# A nanobody against an Amycolatopsis anti-sigma factor antagonist

An arginine projects from a helix of this target, an anti-sigma factor antagonist from Amycolatopsis, at the edge of a patch rich in alanine and leucine. The nanobody discussed here, the binder, covers that patch, which spans two helices and the loops that follow them. All structures and outcomes below come from computation, and none has been measured in an experiment.

Target sequence: MLERRGESGPRLRVRTGRPVPAVVVVHVDGEIDAMTSPELEAVVREAAAALPEVLVLDVHDVRFCGASGVGVLLRARDLVAAAGGTLRLAGAPAAVRRPLEVLGLAGEFETCTRAVVTLPAPRRPVEYDVWDAGFR

Starting nanobody: QVQLVETGGGLVQAGGSLRLSCAASGNTFTILIAGWFRQAPGKQRELVAAIFGDGDTYYADSVKGRFTISRDNTKGSVYLQMNSLKPEDTAVYYCAANVRFPDGSIAKYWGRGTQVTVSS

Here is the predicted structure of the unmutated complex.
Amino acid sequence: MLERRGESGPRLRVRTGRPVPAVVVVHVDGEIDAMTSPELEAVVREAAAALPEVLVLDVHDVRFCGASGVGVLLRARDLVAAAGGTLRLAGAPAAVRRPLEVLGLAGEFETCTRAVVTLPAPRRPVEYDVWDAGFR
Amino acid sequence: QVQLVETGGGLVQAGGSLRLSCAASGNTFTILIAGWFRQAPGKQRELVAAIFGDGDTYYADSVKGRFTISRDNTKGSVYLQMNSLKPEDTAVYYCAANVRFPDGSIAKYWGRGTQVTVSS
Repeated sequence: MLERRGESGPRLRVRTGRPVPAVVVVHVDGEIDAMTSPELEAVVREAAAALPEVLVLDVHDVRFCGASGVGVLLRARDLVAAAGGTLRLAGAPAAVRRPLEVLGLAGEFETCTRAVVTLPAPRRPVEYDVWDAGFR
Repeated sequence: QVQLVETGGGLVQAGGSLRLSCAASGNTFTILIAGWFRQAPGKQRELVAAIFGDGDTYYADSVKGRFTISRDNTKGSVYLQMNSLKPEDTAVYYCAANVRFPDGSIAKYWGRGTQVTVSS
């Protein structure tokens, strides 16, 4: 190797925050495909293992979501539900919404805004900005 | 109602091993997920390991290869085998679980914790 420059940035970046004990937020930036899906699955599994009441999957910055990415979203929902919590999508762009619609899965996910998460009764709404929710 | 009770903590020298046990008792229930958390003085409580209902596991990076979570379905017990212990593993270890009752309701329970102290 005469020259080996820089590792390109990852095609997927995932950040996790816990604004309150009941809520874990997983922010996803980039592309969800067969190559990046295992990384996202691992982060969601860690987040679910933390026993949140709600796991918010913030997909606002997702630019591509292939068939394997839809599979990850479904498995994430089922994993969180099997653990006793609820997965919610936040900020789904066309890159996420269109594959879900094409596959007839648009109604399979609970949603929330990026500013407010409503906890199950008898809890009160938790206001937070996903970008400021204790991400490090 | 469910109670979780941790046992197996204690004082051990660095490089040693301990096995923590979490016994769940109470009304009829199904454990959906169980895990071990730890909290050192002045630090936030952190997830150490978890075991899902299907037997799949999670480990924090700091403990991978050293700790093993397991369960005994016949006793409803959850275990944490801790090998190659380091002083930074010193903490109160808590068992926690989400359970489902026959009426379909789900609740989370925490144990009271067991102290693990690893001396150098």

Residues are numbered sequentially along each chain, without an antibody numbering scheme. Each round mutates the parent sequence, meaning the best design so far, and is compared with it.

## CDR2 and CDR1 across the two helices

Round 1 applies F52L/D56E/I106L to the starting nanobody. Binder Phe52 rests against target Arg45, Ala48, Ala49, Leu79 and Ala83, while binder Asp56 forms a salt bridge with Arg45 and binder Ile106 lies on target Gly84. Predicted affinity falls sharply, and no reliable complex is modelled. Leucine may be too small to span both helices as the ring does, though the other mutations could share the blame.

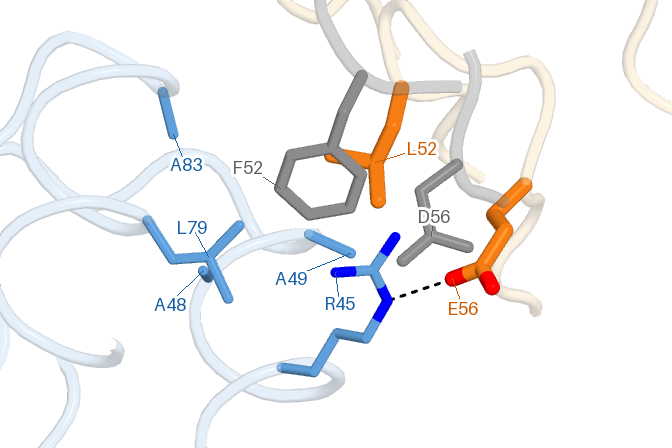
F52L and D56E are shown near target Arg45, Ala49 and Leu79, with old side chains in gray, new ones in orange and target residues in blue. Only one of the repeated predictions is pictured each time, with dashes for its possible hydrogen bonds; the text counts only contacts that most of the models share.

Round 2 tries F52H/N98R, replacing the same ring along with binder Asn98, which hydrogen-bonds to the backbone of target Ala83. The result is a large fall in predicted affinity, with no dependable placement of the binder. A smaller, more polar histidine probably suits the alanine and leucine surface poorly, but this pair cannot reveal what the arginine does alone.

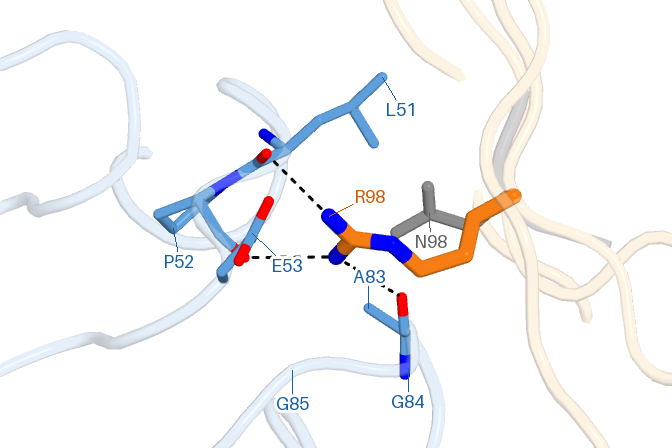
N98R is shown with target Leu51, Pro52, Glu53 and Ala83 to Gly85.

In round 3 the mutations are L32Y/I33V/A97Y. In CDR1, Leu32 touches target Ala83, and Ile33 sits against target Ala49, Leu51 and Ala83; binder Ala97 only grazes Leu51. Predicted affinity drops steeply. The binding geometry is uncertain, so the cause is conjecture: the tyrosines may crowd the interface, while valine shortens a nonpolar contact.

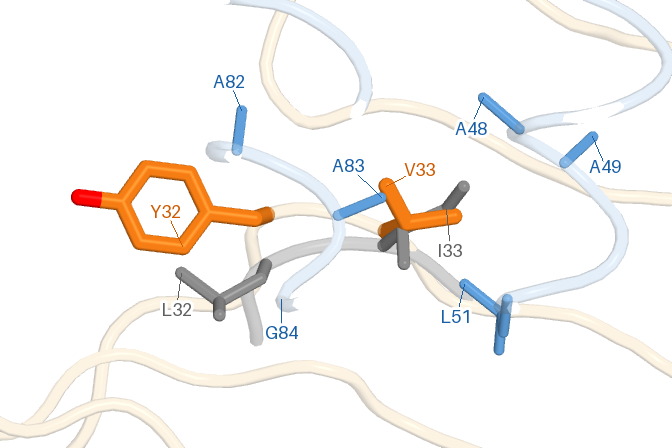
I33V and L32Y appear beside target Ala49, Leu51, Ala82 and Ala83.

Round 4, F52M/D56E/I106L, returns to the binder's ring between the helices, its salt bridge to target Arg45 and its contact with target Gly84. Predicted affinity falls far below that of the parent sequence, and the model settles on no convincing arrangement. Methionine is nonpolar but lacks a rigid, flat face, which may matter here. Because the other two mutations repeat those of round 1, they remain suspects too.

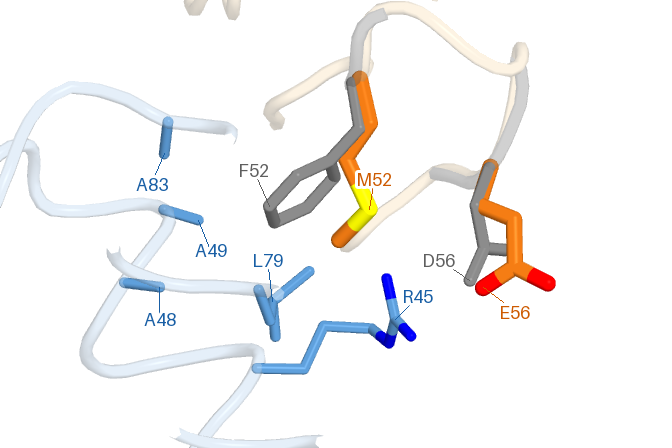
F52M and D56E are laid onto the parent's pose, near target Arg45, Ala48, Leu79 and Ala83.

Round 5 combines F52M/T57Y/N98I. Besides the Phe52 ring, it changes binder Thr57, which just reaches target Arg45, and Asn98, the partner of the target's Ala83 backbone. Again the fall in predicted affinity is large, leaving no trustworthy contacts to inspect. Isoleucine's side chain cannot hydrogen-bond, so this variant plausibly loses a polar anchor as well as aromatic packing.

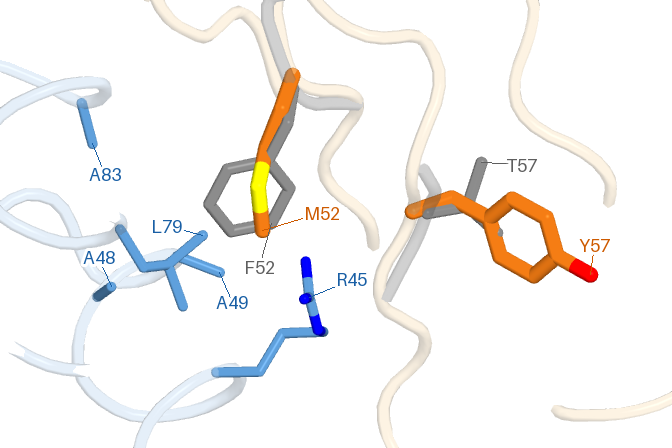
F52M and T57Y are overlaid on the parent's pose, with target Arg45, Ala49 and Leu79.

Round 6 introduces F52N/Y58H/K108L. Alongside Phe52, binder Tyr58 hydrogen-bonds to target Glu46 and leans on it and on Ala49. Binder Lys108 lies against target Leu51, bonds to its backbone and sits near the like-charged target Arg18. Predicted affinity falls heavily, and the complex is poorly defined. A small polar asparagine over the nonpolar patch is a likely cause, although it is not tested alone.

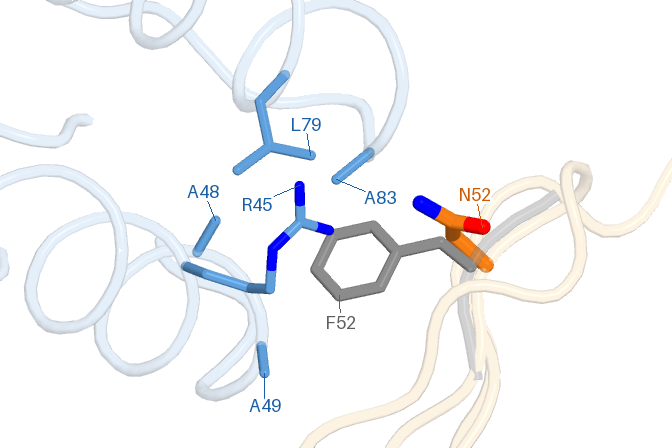
F52N is placed on the parent's pose, facing target Ala48, Ala49, Leu79 and Ala83.

## The Arg45 helix and the target's loops

Round 7 makes D56G/N98R, still on the starting sequence. It removes the binder aspartate paired with target Arg45 and the asparagine bonded to target Ala83. Predicted affinity rises, and this variant becomes the parent sequence.

Binder Gly56 hardly meets Arg45. Binder Arg98, however, hydrogen-bonds to the backbones of target Leu51, Pro52 and Ala83, lies against Leu51 and Gly84, and forms a salt bridge with Glu53. Helix ends often expose carbonyl oxygens, which suit arginine's long reach and hydrogen-bond donors. That probably explains the gain, though glycine may contribute, and it suggests that F52H is the problem in round 2.

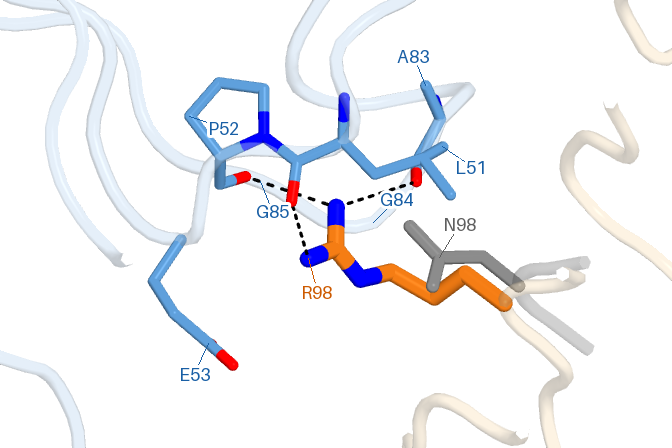
N98R is drawn among target Leu51, Pro52, Glu53, Ala83 and Gly84.

Round 8 tests L32F/Y58R, changing the binder leucine on target Ala83 and the tyrosine that meets target Glu46 and Ala49. A steep fall in predicted affinity follows, without a credible bound structure. Arginine could in principle pair with Glu46, but any such benefit is insufficient here. Phenylalanine at binder position 32 may be too bulky, as tyrosine may be in round 3.

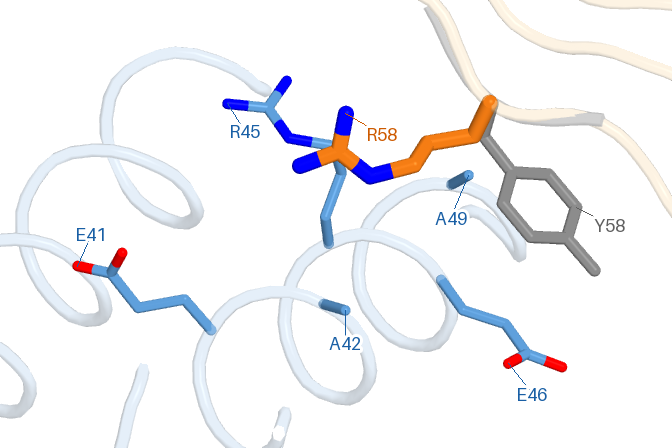
Y58R is superimposed on the parent's pose, beside target Glu41, Arg45, Glu46 and Ala49.

Round 9 brings T57E/R98F. Binder Thr57 skims target Arg45, whereas Arg98 links the target backbone around Leu51 and Ala83 and pairs with Glu53. Predicted affinity falls by a wide margin, and the binder's position becomes uncertain. Phenylalanine offers neither side-chain donors nor charge, so loss of the arginine's network is the simplest inference.

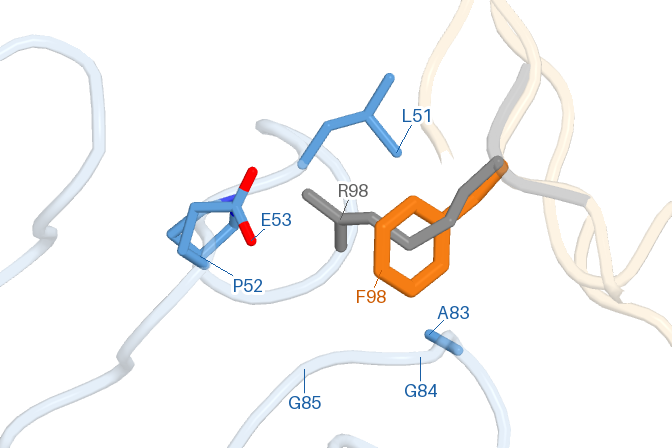
R98F is set onto the parent's pose, with target Leu51, Pro52, Glu53 and Ala83.

## CDR2 over the alanine patch

Round 10 consists of F52W/Y58A/P102S. Binder Phe52 spans the helices, Tyr58 contacts target Glu46 and Ala49, and binder Pro102 has no persistent partner on the target. Predicted affinity rises, so all three mutations pass into the parent sequence.

Trp52 keeps the old ring's contacts, extends to target Ala82 and hydrogen-bonds to the backbone of target Leu79. Its broad indole seems well matched to short side chains that leave the backbone accessible. Binder Ala58 gives up the bond to Glu46 and touches Arg45, while binder Asp61 now lies near the like-charged Glu46. Tryptophan is the likeliest source of the gain, but its effect is not separated from the others.

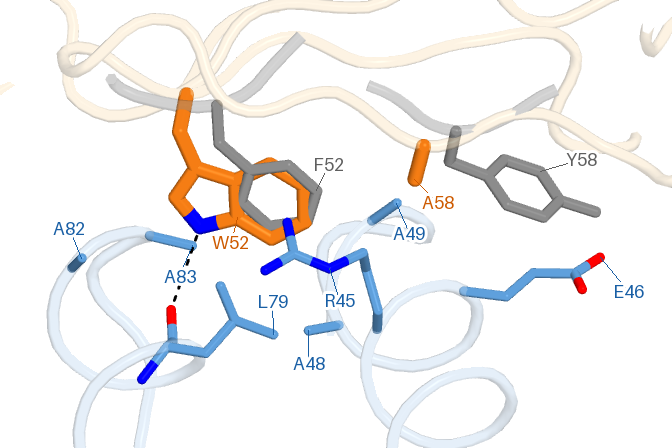
F52W and Y58A are shown against target Arg45, Glu46, Leu79, Ala82 and Ala83.

Round 11 makes A50L/I106V. Binder Ala50 sits directly on target Ala49, and binder Ile106 by now only brushes target Gly84. Predicted affinity falls markedly, with no well-defined complex. An alanine-to-alanine contact implies a close approach, and leucine may force the surfaces apart.

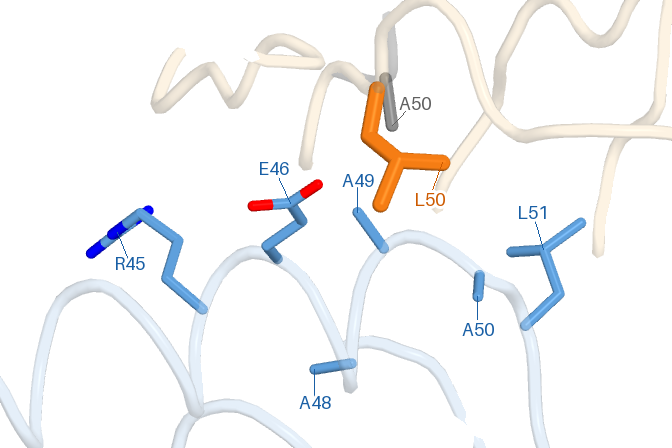
Binder mutation A50L is shown near target Arg45, Glu46 and Ala48 to Leu51.

## The rim near Arg45, Leu51 and Gly84

Round 12 applies F29Y/G56L/K108L. Binder Phe29 makes no lasting target contact, Gly56 scarcely reaches target Arg45, and Lys108 rests on target Leu51 near Arg18. This time predicted affinity rises, and the trio is carried forward.

Binder Leu56 now lies against Arg45, perhaps using the nonpolar stem of that side chain. Leu108 makes only faint contact with Leu51 but removes a positive charge near Arg18, and Tyr29 has no steady contact. Added packing, reduced repulsion or both could account for the result.

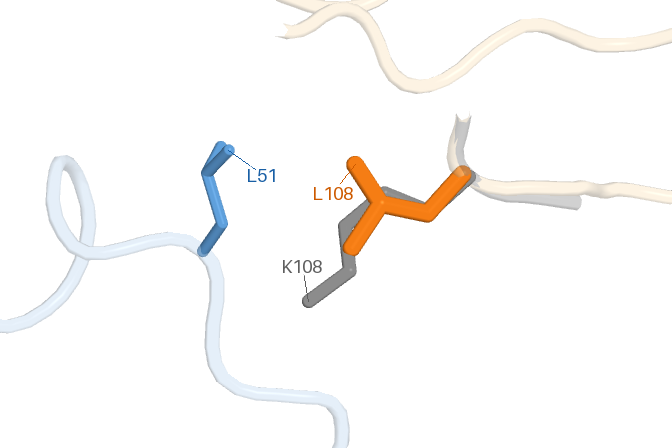
K108L is shown next to target Leu51.

In round 13, L32I/A58P/I106Y alters binder residues that touch target Ala83, Arg45 and, marginally, Gly84, respectively. Predicted affinity falls far below the parent's.

The modelled contacts shift: binder Ile32 meets target Ala82, Pro58 meets target Glu46, and Tyr106 grazes Ala82. Binder Ile33 trades target Leu51 and Ala83 for Ala49, and binder Ala50 loses Ala49. In the framework, Gln44 picks up target Pro21 and Leu47 picks up target Ala50. The nanobody appears to have slid out of register, possibly because proline distorts the strand that carries it.

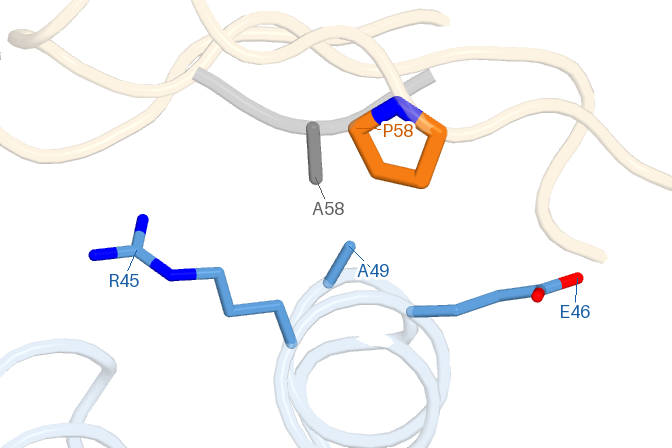
A58P appears with target Arg45, Glu46 and Ala49.

Round 14 pairs A50L/L56V, at the binder's contacts with target Ala49 and Arg45, respectively. The fall in predicted affinity is large, and no bound arrangement is reliable. A50L is common to this round and round 11, which strengthens the case for crowding, although the shorter valine may also cost some packing.

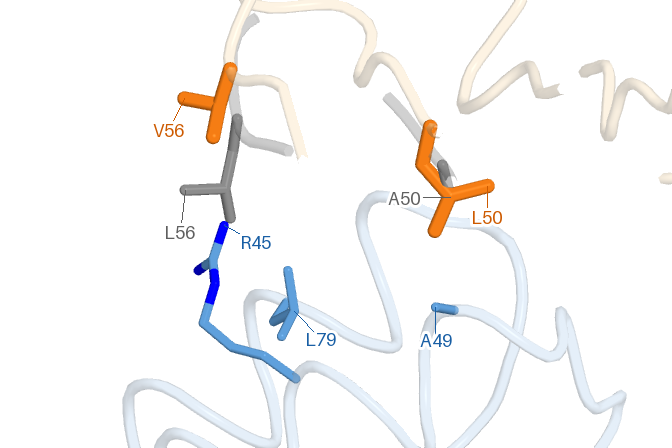
A50L and L56V are drawn near target Arg45, Ala49 and Leu79.

Round 15 tries T57D/Y59F/I106V, at binder positions that lightly touch target Arg45, Glu46 and Gly84, respectively. Predicted affinity is essentially unchanged, and the parent sequence is retained. The new side chains stay just as peripheral, and Asp57 gains no salt bridge to Arg45. Tolerance of I106V here further points to A50L as the trouble in round 11.

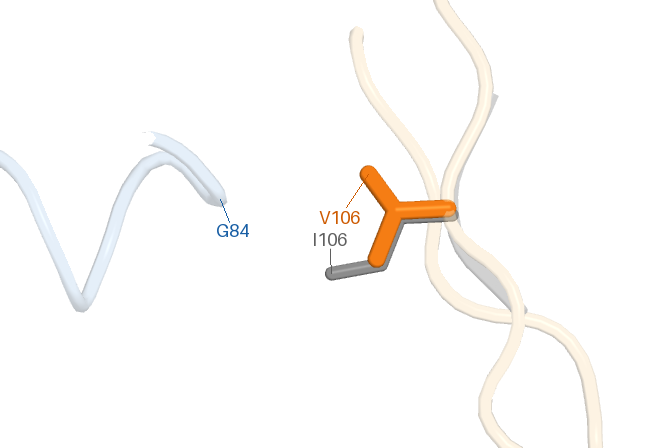
I106V is shown beside target Gly84.

## CDR1 beside Leu51 and Ala83

Round 16 makes L32H/I33D/L56F. Binder Leu32 contacts target Ala83, Ile33 contacts target Leu51 and Ala83, and Leu56 lies on target Arg45. Predicted affinity falls sharply, and the model cannot place the binder with confidence. Burying an aspartate against nonpolar residues is probably costly, though either new ring could add to the loss.

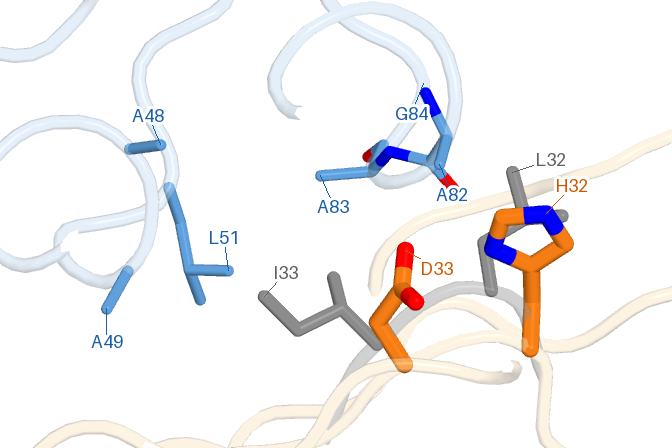
I33D and L32H are mapped onto the parent's pose, near target Ala49, Leu51 and Ala83.

## The whole interface

The best design is the one from round 12, whose predicted affinity is far above that of the starting nanobody and whose interface is modelled with confidence. It carries F29Y/F52W/D56L/Y58A/N98R/P102S/K108L.

Final sequence: QVQLVETGGGLVQAGGSLRLSCAASGNTYTILIAGWFRQAPGKQRELVAAIWGDGLTAYADSVKGRFTISRDNTKGSVYLQMNSLKPEDTAVYYCAARVRFSDGSIALYWGRGTQVTVSS

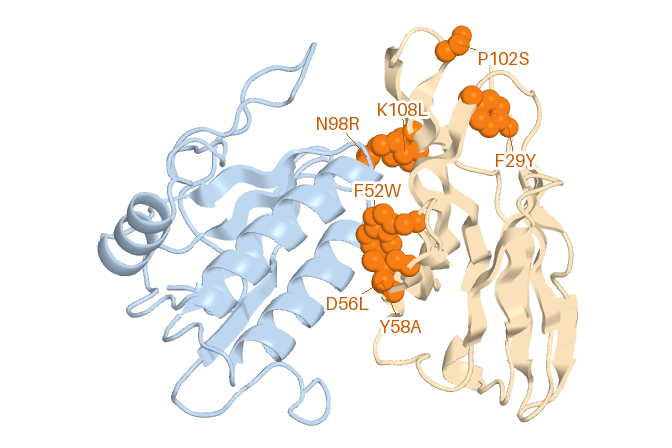
The whole final complex is shown with the target in pale blue, the binder in pale orange and the side chains that differ from the start as orange spheres.

The predictions favor a close nonpolar fit secured by hydrogen bonds to the target's backbone. At binder position 52 they favor a large aromatic, with tryptophan covering both helices and bonding to target Leu79. At position 98 they favor arginine, which bonds to target Leu51, Pro52 and Ala83. Its earlier salt bridge to Glu53 is absent from the final model, so the backbone bonds look like the lasting feature.

Around these anchors, the favored binder keeps aliphatic Leu32 and Ile33 over target Ala83, and framework Phe37 and Leu47 over the target stretch from Ala49 to Leu51. It has alanines at positions 50 and 58, leucine at 56 against target Arg45, and an uncharged residue at 108. Binder positions 57, 59 and 106 appear to tolerate modest changes.

The predictions disfavor variants with smaller or non-aromatic residues at binder position 52, nonpolar residues at 98, leucine at 50, rings at 32, aspartate at 33 or proline at 58. Every round changes several residues at once, so each of these preferences is an inference from combinations.